# Reshaping a nanobody against a bacterial nucleotidyltransferase domain

A phenylalanine on one of the target's helices made a good landmark, because both CDR1 and CDR2 of our starting nanobody leaned on it. It belonged to a bacterial polymerase beta nucleotidyltransferase domain-containing protein, in a site that combined hydrophobic helical surfaces with strands bearing aspartates.

The target: MKGSQAKILEKSRPQTSVLDYSREELVALLREKLAAHPDVVQAFLHGSVAGGRAGAWSDLDLIIVARTAEPFIERARAFFNILEIGIPADILVYTPDEFAAMRALTTGFWKGFRENHIQLV

The starting nanobody: QVQLVETGGGLVQAGGSLRLSCAASGNTGGIMLMGWYRQAPGKQRELVAAIFDAGVPNYADSVQGRFTISRDNAKNAVYLQMNSLTPEDTAVYFCNAAKFNERRPGAPDVYWGQGTQVTVSS

Predicted structure:
Amino acid sequence: MKGSQAKILEKSRPQTSVLDYSREELVALLREKLAAHPDVVQAFLHGSVAGGRAGAWSDLDLIIVARTAEPFIERARAFFNILEIGIPADILVYTPDEFAAMRALTTGFWKGFRENHIQLV
Amino acid sequence: QVQLVETGGGLVQAGGSLRLSCAASGNTGGIMLMGWYRQAPGKQRELVAAIFDAGVPNYADSVQGRFTISRDNAKNAVYLQMNSLTPEDTAVYFCNAAKFNERRPGAPDVYWGQGTQVTVSS
């Protein structure tokens, strides 16, 4: 009985989690990683972490605005140094012209971004 | 799932023009980017042009000024006008789409057409 109750109540969590840091600590870590990229014009943390609704398994949701000639679907790879923090990251990279146009879209994603983000750069 | 069907390929003389078309069907909501890649024999697939649903295009340097990409969001279609063609443009041209993934926005779902042959003779 006791073992079944303990098994039911036990929950796993990742070895490194957003919950291991204050928001200020996460922002500082992210800014440090982004400083390696002089091509970055703006960068934002958004999603559940920026909104204060993060759980143990939450990703770092990032939008990076950078000057780049890379195809859109290949751009995130250049920023994989961010993963050294030990927390999974979801990285979208736009050029400045792309970001200006995309942020005006009325889809749920862009509405959520406009309502809740933290500027990192 | 999203299906992409290309049309408009063929044989053309150097200096000529072709217009490629691609239509997306199926679960097309959330397609944020459509475009064209090409692959010549013995070479890797490379980006030619892409255009966001917001209308911002990107071009490879090798086609800038000669090719024009356009998009009809209502039809979920993308078009490539190819002018001043040279033999180096000979390749299979693949339509491509990236669909927004709400669970992982930074890892969009990517779809490919089966390709259409473009052959530019000298």
């Amino acid at each position: 009985m006791k073992g079944s109750q303990a098994k039911i109540l036990e929950k796993s969590r990742p070895q490194t989690s957003v919950l291991d840091y204050s928001r200020e600590e996460l922002v500082a870590l992210l800014r440090e990683k982004l400083a390696a990229h002089p091509d970055v014009v703006q960068a934002f943390l958004h999603g559940s972490v920026a909104g204060g609704r993060a759980g143990a398994w939450s990703d770092l949701d990032l939008i990076i605005v950078a000057r780049t000639a890379e195809p859109f679907i290949e751009r995130a790879r250049a920023f994989f140094n961010i993963l050294e923090i030990g927390i999974p990251a979801d990285i979208l990279v736009y050029t400045p012209d792309e970001f200006a146009a995309m942020r005006a879209l009325t889809t749920g994603f862009w509405k959520g971004f406009r309502e809740n983000h933290i500027q990192l750069v | 799932q999203v299906q992409l069907v290309e049309t408009g390929g063929g044989l053309v003389q150097a200096g000529g023009s072709l217009r490629l078309s691609c239509a997306a069907s199926g679960n097309t909501g959330g397609i944020m980017l459509m475009g064209w890649y090409r692959q010549a024999p013995g070479k890797q697939r490379e980006l030619v042009a892409a255009i966001f649903d917001a209308g911002v295009p990107n071009y490879a340097d090798s086609v800038q000024g000669r090719f024009t990409i356009s998009r009809d969001n209502a039809k979920n279609a993308v078009y490539l006008q190819m002018n001043s063609l040279t033999p180096e443009d000979t390749a299979v041209y693949f339509c491509n789409a990236a669909k927004f993934n709400e669970r992982r926005p930074g890892a969009p779902d990517v779809y490919w057409g089966q390709g259409t042959q473009v052959t530019v003779s000298s």

Numbering ran sequentially along each chain, without an antibody scheme. All structures and binding outcomes here were computed from modelled interfaces, and none was measured.

Our landmark, target F72, touched binder M32, L33 and F52. Binder N58 hydrogen-bonded to target E98, while CDR3 reached target D90 and F109. Each step made replacements in the best design so far.

## 1. F100W + G106Y

We began in CDR3, where F100 rested on target F109 and the G106 backbone hydrogen-bonded to target D90. With F100W + G106Y introduced, what we got was a large decline in predicted binding.

Y106 kept that bond and reached target L83 and A89, and W100 added target L92, although binder P105 lost target F109. The contacts, mostly gains, did not explain the drop. We kept the starting design.

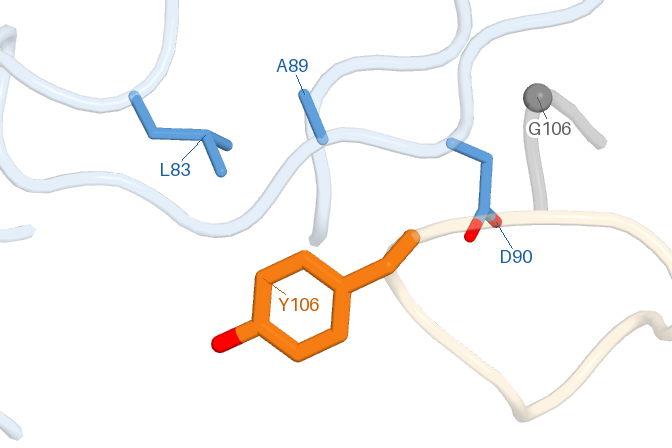
G106Y near target L83, A89 and D90, with the old binder laid onto the new pose, the old side chain gray, the new one orange and target residues blue. In every panel, a dashed line is a polar contact in that particular model; a bond that most other predictions lack is treated as absent in the text.

## 2. F100G + G106K

The same positions, touching target F109 and D90, now received glycine and lysine. F100G + G106K greatly weakened predicted binding to the target.

The variant could not be placed reliably. Losing an aromatic ring probably cost hydrophobic contact, but the lysine may also have contributed.

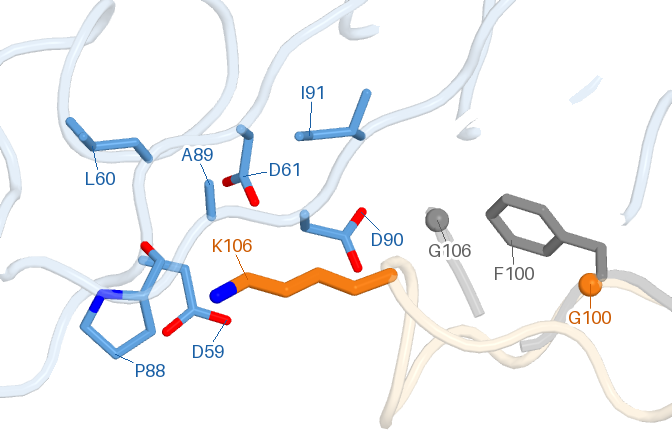
G106K and F100G, overlaid on the earlier pose, near target D59, D61 and D90.

## 3. R104K + A107S

The binder was changed by R104K + A107S, at CDR3 residues that only grazed target D90. What followed for predicted binding was enhancement, and both replacements were carried forward.

K104 lightly brushed target D59 and D90, and S107 still only grazed D90. A positive charge remained near the aspartates, but such faint contacts offered no clear reason for the gain.

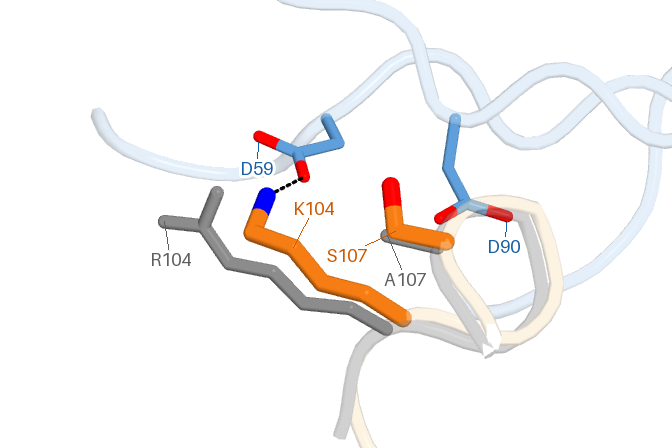
R104K and A107S beside target D59 and D90.

## 4. F52A + N58G + A98G + P105V

In CDR2, F52 lay against target F72, Y94, E98 and M102, and N58 bonded to target E98. In CDR3, A98 skimmed target I73, while P105 met target L92 and F109. Predicted binding after F52A + N58G + A98G + P105V was much weaker.

No dependable pose emerged. Stripping away a well-surrounded ring and a hydrogen-bonding amide plausibly removed too much support, though no replacement was tested alone.

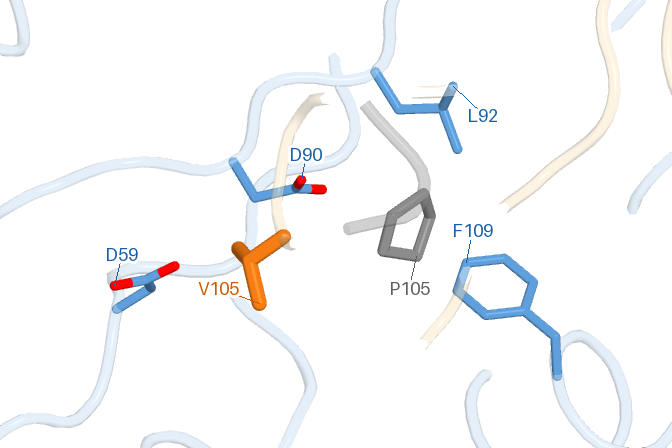
P105V, overlaid on the earlier pose, with target D59, D90, L92 and F109.

## 5. A98L + G106S

Binder A98 scarcely reached target I73, and G106 held target D90 through its backbone alone. The A98L + G106S variant, set against the best design so far, was a stronger predicted binder, and it took over.

L98 now packed against target I73, while S106 kept the backbone bond and added a side-chain hydrogen bond to target D90. Leucine may have filled a hydrophobic gap, and serine's small hydroxyl suited a carboxylate. Either could have supplied the gain.

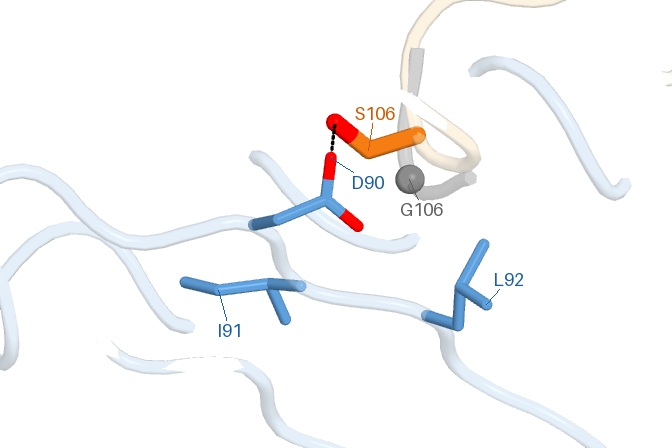
G106S beside target D90, I91 and L92.

## 6. K104R + P105K

In CDR3, K104 brushed target D90, and P105 sat against target D90, L92 and F109. Introducing K104R + P105K gave us a decline in predicted binding.

Yet R104 formed a salt bridge with target D59, and K105 still touched target L92 and F109. The contacts left the loss unexplained, though proline restricts a backbone and may have helped shape this version of the loop.

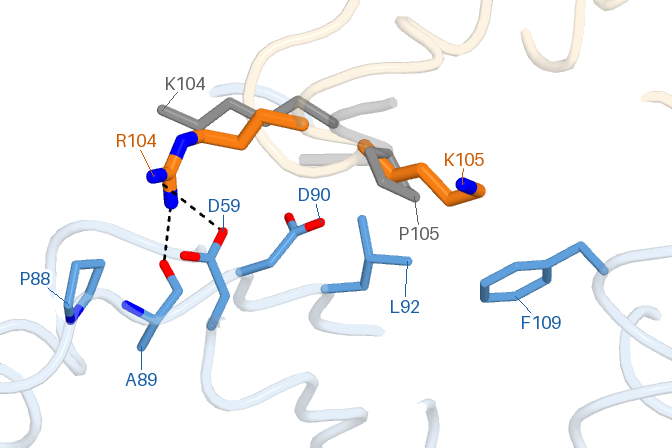
P105K and K104R with target D59, D90, L92 and F109.

## 7. D53I + F100M + P105Y + S106K

In CDR2, D53 hardly touched target M102 and L105. In CDR3, F100 and P105 shared target F109, and S106 bonded to target D90. D53I + F100M + P105Y + S106K sharply weakened predicted binding.

I53 met target M102 and M100 kept target F109, but Y105 found no stable partner. K106 traded the D90 bonds for a salt bridge to target D59. Charge pairing apparently could not make up for the disturbed fit.

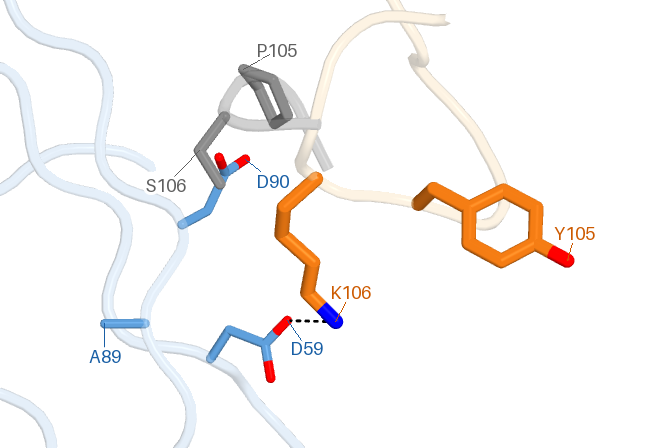
P105Y and S106K near target D59, A89 and D90, with the old binder laid onto the new pose.

## 8. L98A + K104R + P105R + S106G

The binder was next changed by L98A + K104R + P105R + S106G. L98 had touched target I73, and the others had gathered around target D90. What followed for predicted binding was severe impairment.

R104 paired with target D59, and A98 met target F72. However, R105 only skimmed target A89, and G106 bonded to that residue's backbone instead of D90. Giving up the leucine, proline and serine contacts together likely outweighed the salt bridge.

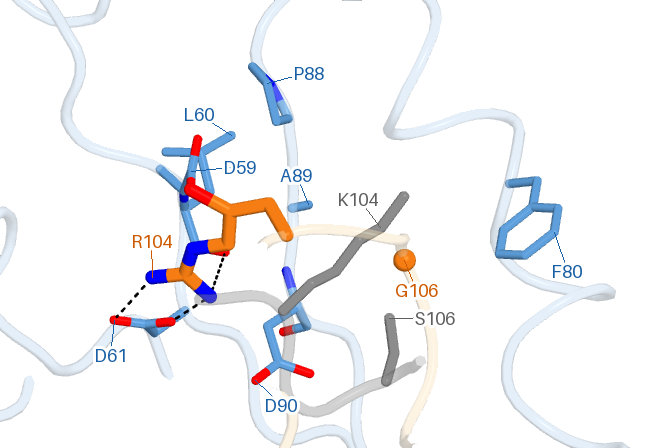
S106G and K104R near target D59, P88, A89 and D90, with the old binder laid onto the new pose.

## 9. D53F + V56D

Back in CDR2, D53 lay at the edge of target M102 and L105, and V56 rested on target D97 and E98. Predicted binding after D53F + V56D was weaker.

F53 packed against target A101, M102 and L105, but D56 put a negative charge beside target D97. The pose shifted, and binder F52 lost target F72. Repulsion, the new ring's bulk or both may have moved the nanobody.

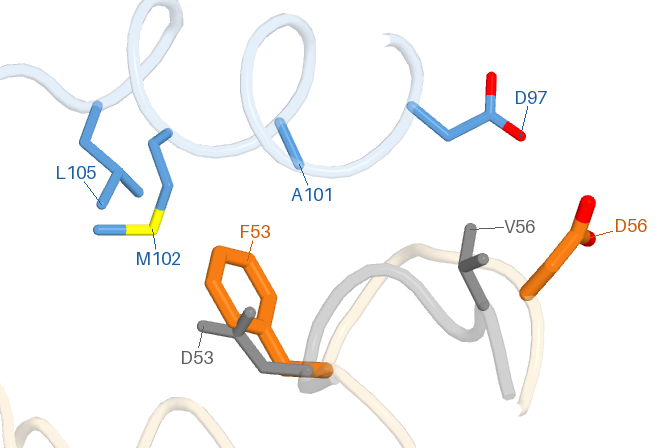
D53F and V56D near target D97, A101, M102 and L105, with the old binder laid onto the new pose.

## 10. D53Y + S106Q

Binder D53 still only skirted target M102 and L105, while S106 bonded to target D90. The D53Y + S106Q variant, set against the best design so far, was a far weaker predicted binder.

Y53 bonded to the backbone of target A101, and Q106 kept a side-chain bond to target D90 but lost the backbone one. Again the pose moved, separating binder F52 from target F72. Both aromatic replacements at 53 thus accompanied a shift, suggesting that a ring fitted awkwardly there.

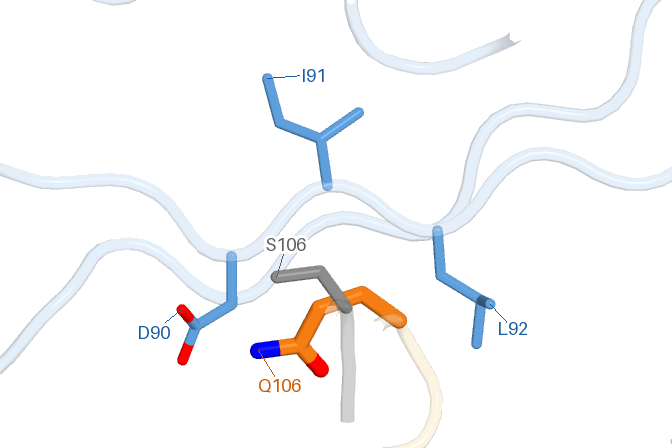
S106Q beside target D90, I91 and L92.

## 11. N58V + S106L

Binder N58 and S106 hydrogen-bonded to target E98 and D90, respectively. With N58V + S106L introduced, what we got was a steep decline in predicted binding.

The modelling gave no trustworthy pose. Valine and leucine side chains cannot donate hydrogen bonds, so both carboxylates presumably lost a partner.

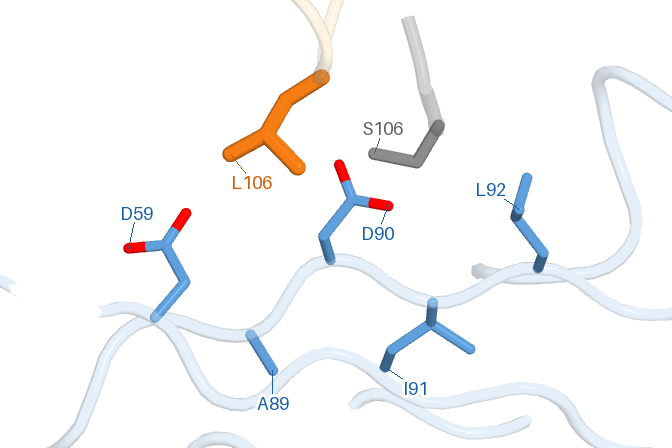
S106L, overlaid on the earlier pose, near target D90, I91 and L92.

## 12. D53E + K104R + P105K + P108F

Binder D53 grazed target M102 and L105, and K104 grazed target D90. P105 lay on target D90, L92 and F109, and P108 on target I73. D53E + K104R + P105K + P108F strengthened predicted binding, and all four were carried forward.

E53 packed against target M102 and L105, R104 formed salt bridges with target D59 and D90, and K105 met target D61. F108 spanned target F72, I73 and L92, while binder F100 gained target L92 and W110. S106 gave up its D90 hydrogen bonds.

K104R + P105K alone had lowered predicted binding in step 6, so E53, F108 or both changed the balance. Perhaps the ring joined the hydrophobic patches and helped reseat CDR3.

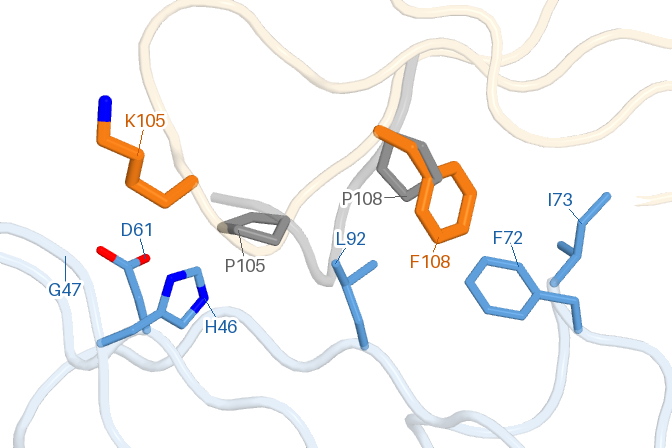
P105K and P108F near target D61, F72, I73 and L92, with the old binder laid onto the new pose.

## 13. F52S + S106G

S106 now nestled against the target's strands, hydrogen-bonded to target H46 and the backbones of L62 and I91. F52 still touched target F72, Y94, E98 and M102. The binder was changed by F52S + S106G, and what followed for predicted binding was major impairment.

No reliable placement was found. Removing the ring at 52 and the hydroxyl at 106 probably loosened CDR2 and CDR3 at once.

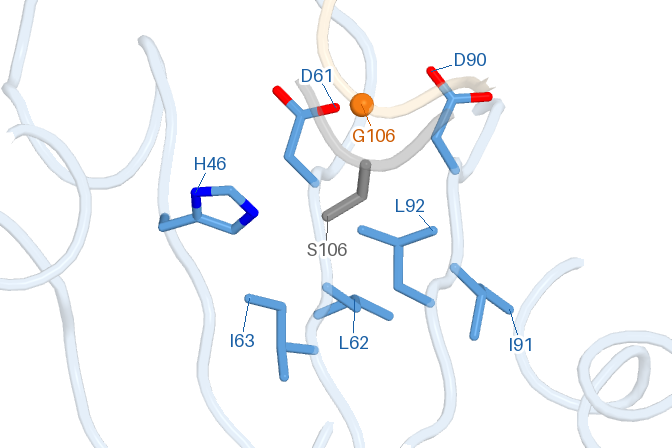
S106G, overlaid on the earlier pose, among target H46, L62, D90 and I91.

## 14. E53I + S106N

Binder E53 rested on target M102 and L105, and S106 held its network around target H46, L62 and I91. Predicted binding after E53I + S106N was weaker.

I53 retained only target M102. N106 bonded to target H46, L62 and D90 but no longer to I91, and binder F100 lost target L92 and W110. The larger amide may have nudged the loop, although reduced packing at 53 could also have mattered.

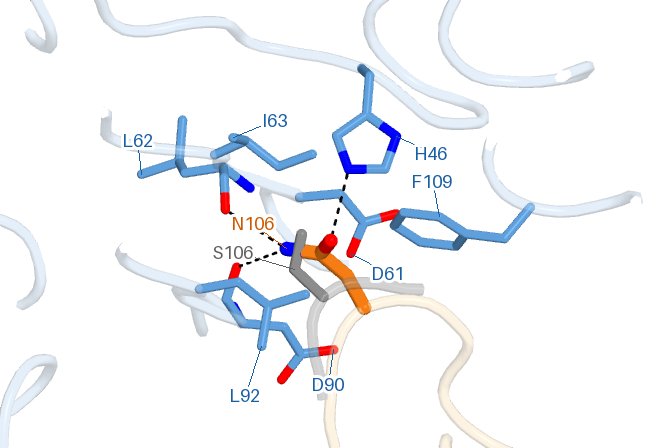
S106N among target H46, D61, L62, D90 and L92.

## 15. F52Y + E53R + F100S + S106T

F52 and E53 shared target M102, F100 covered target L92, F109 and W110, and S106 sat against the strands. The F52Y + E53R + F100S + S106T variant, set against the best design so far, was a much weaker predicted binder.

Its pose was too uncertain to interpret. Losing the F100 ring was a plausible cause, but even an added hydroxyl at 52 or methyl at 106 might have crowded a close fit.

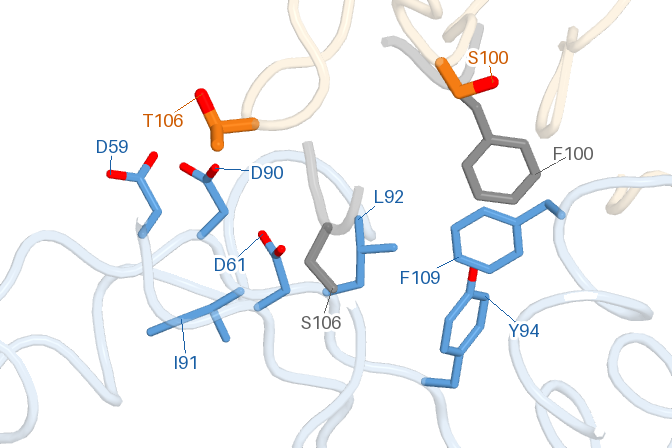
S106T and F100S, overlaid on the earlier pose, near target D61, D90, L92 and F109.

## 16. R104F + F108H

R104 paired with target D59 and D90, while F108 lay across target F72, I73 and L92. Introducing R104F + F108H gave us a large decline in predicted binding.

F104 made no lasting contact, H108 merely brushed target F72 and L92, and binder S106 lost its bond to target H46. Both positions seemed mismatched, with an uncharged ring where the acids lay and a more polar ring on the hydrophobic patch.

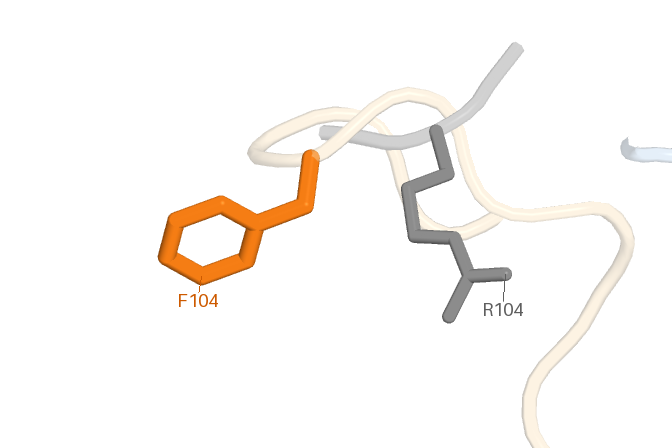
R104F, with the old binder laid onto the new pose and no target residue near enough to draw.

## 17. L33Y + A54V + N58K + R104A

In CDR1, L33 touched target F72. A54 met target A101, M102 and L105, N58 bonded to target E98, and R104 paired with target D59 and D90. L33Y + A54V + N58K + R104A greatly weakened predicted binding.

Y33 and V54 kept their partners. K58 formed salt bridges with target D97 and E98 but approached the positive target R75. A104 lost the arginine's salt bridges, and binder E53 lost its packing. Repulsion and lost contacts probably outweighed the new charge pairs.

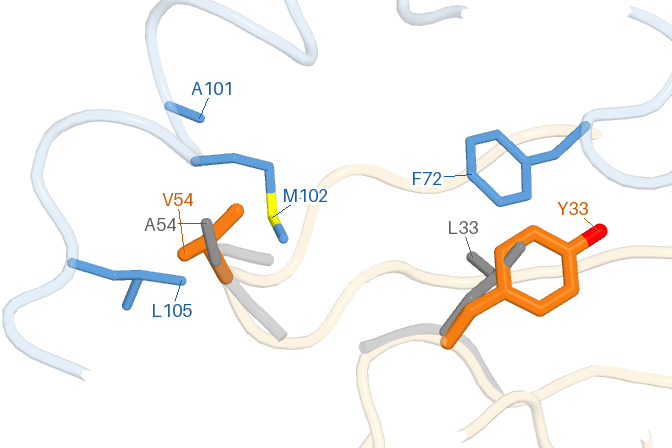
A54V and L33Y with target F72, A101, M102 and L105.

## What this target wanted

The best design overall came from step 12 and was predicted to bind far better than the start, with a confidently modelled interface. It carried D53E + A98L + P105K + G106S + A107S + P108F, position 104 having returned to arginine.

Its sequence: QVQLVETGGGLVQAGGSLRLSCAASGNTGGIMLMGWYRQAPGKQRELVAAIFEAGVPNYADSVQGRFTISRDNAKNAVYLQMNSLTPEDTAVYFCNALKFNERRKSSFDVYWGQGTQVTVSS

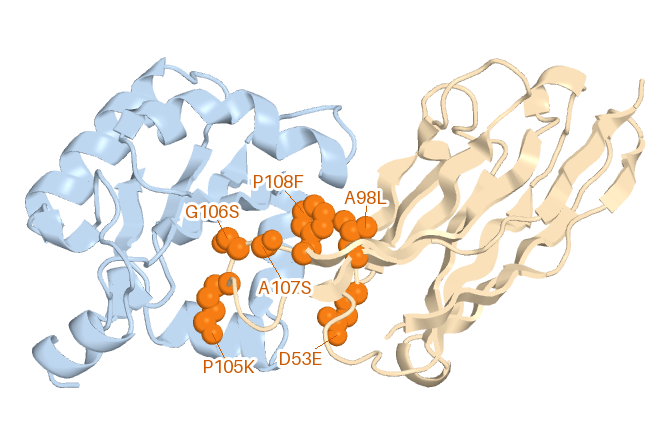
The final complex, with the target pale blue, the binder pale orange and side chains differing from the start as orange spheres.

Because replacements always came in groups, the preferences at single positions remained inferences. The predictions favored hydrophobic cover for target F72 and I73, supplied by binder M32, L33, Y37, F52, L98 and F108. They also favored keeping F100 against target L92, F109 and W110.

Along the acidic strands, they favored arginine at binder 104 for target D59 and D90, and a small hydrogen-bonding serine at 106. The R104 and K105 pair was part of a gain only alongside E53 and F108. In CDR2, they favored glutamate at 53 and a neutral hydrogen-bond donor, N58, facing target E98.

The predictions went against variants that removed the rings at binder 52 or 100, enlarged 106, put an aromatic at 53, or set like charges beside target D97 or R75. Above all, they favored keeping the hydrophobic and polar contacts together, since a new salt bridge or ring contact often failed to repay what was lost elsewhere.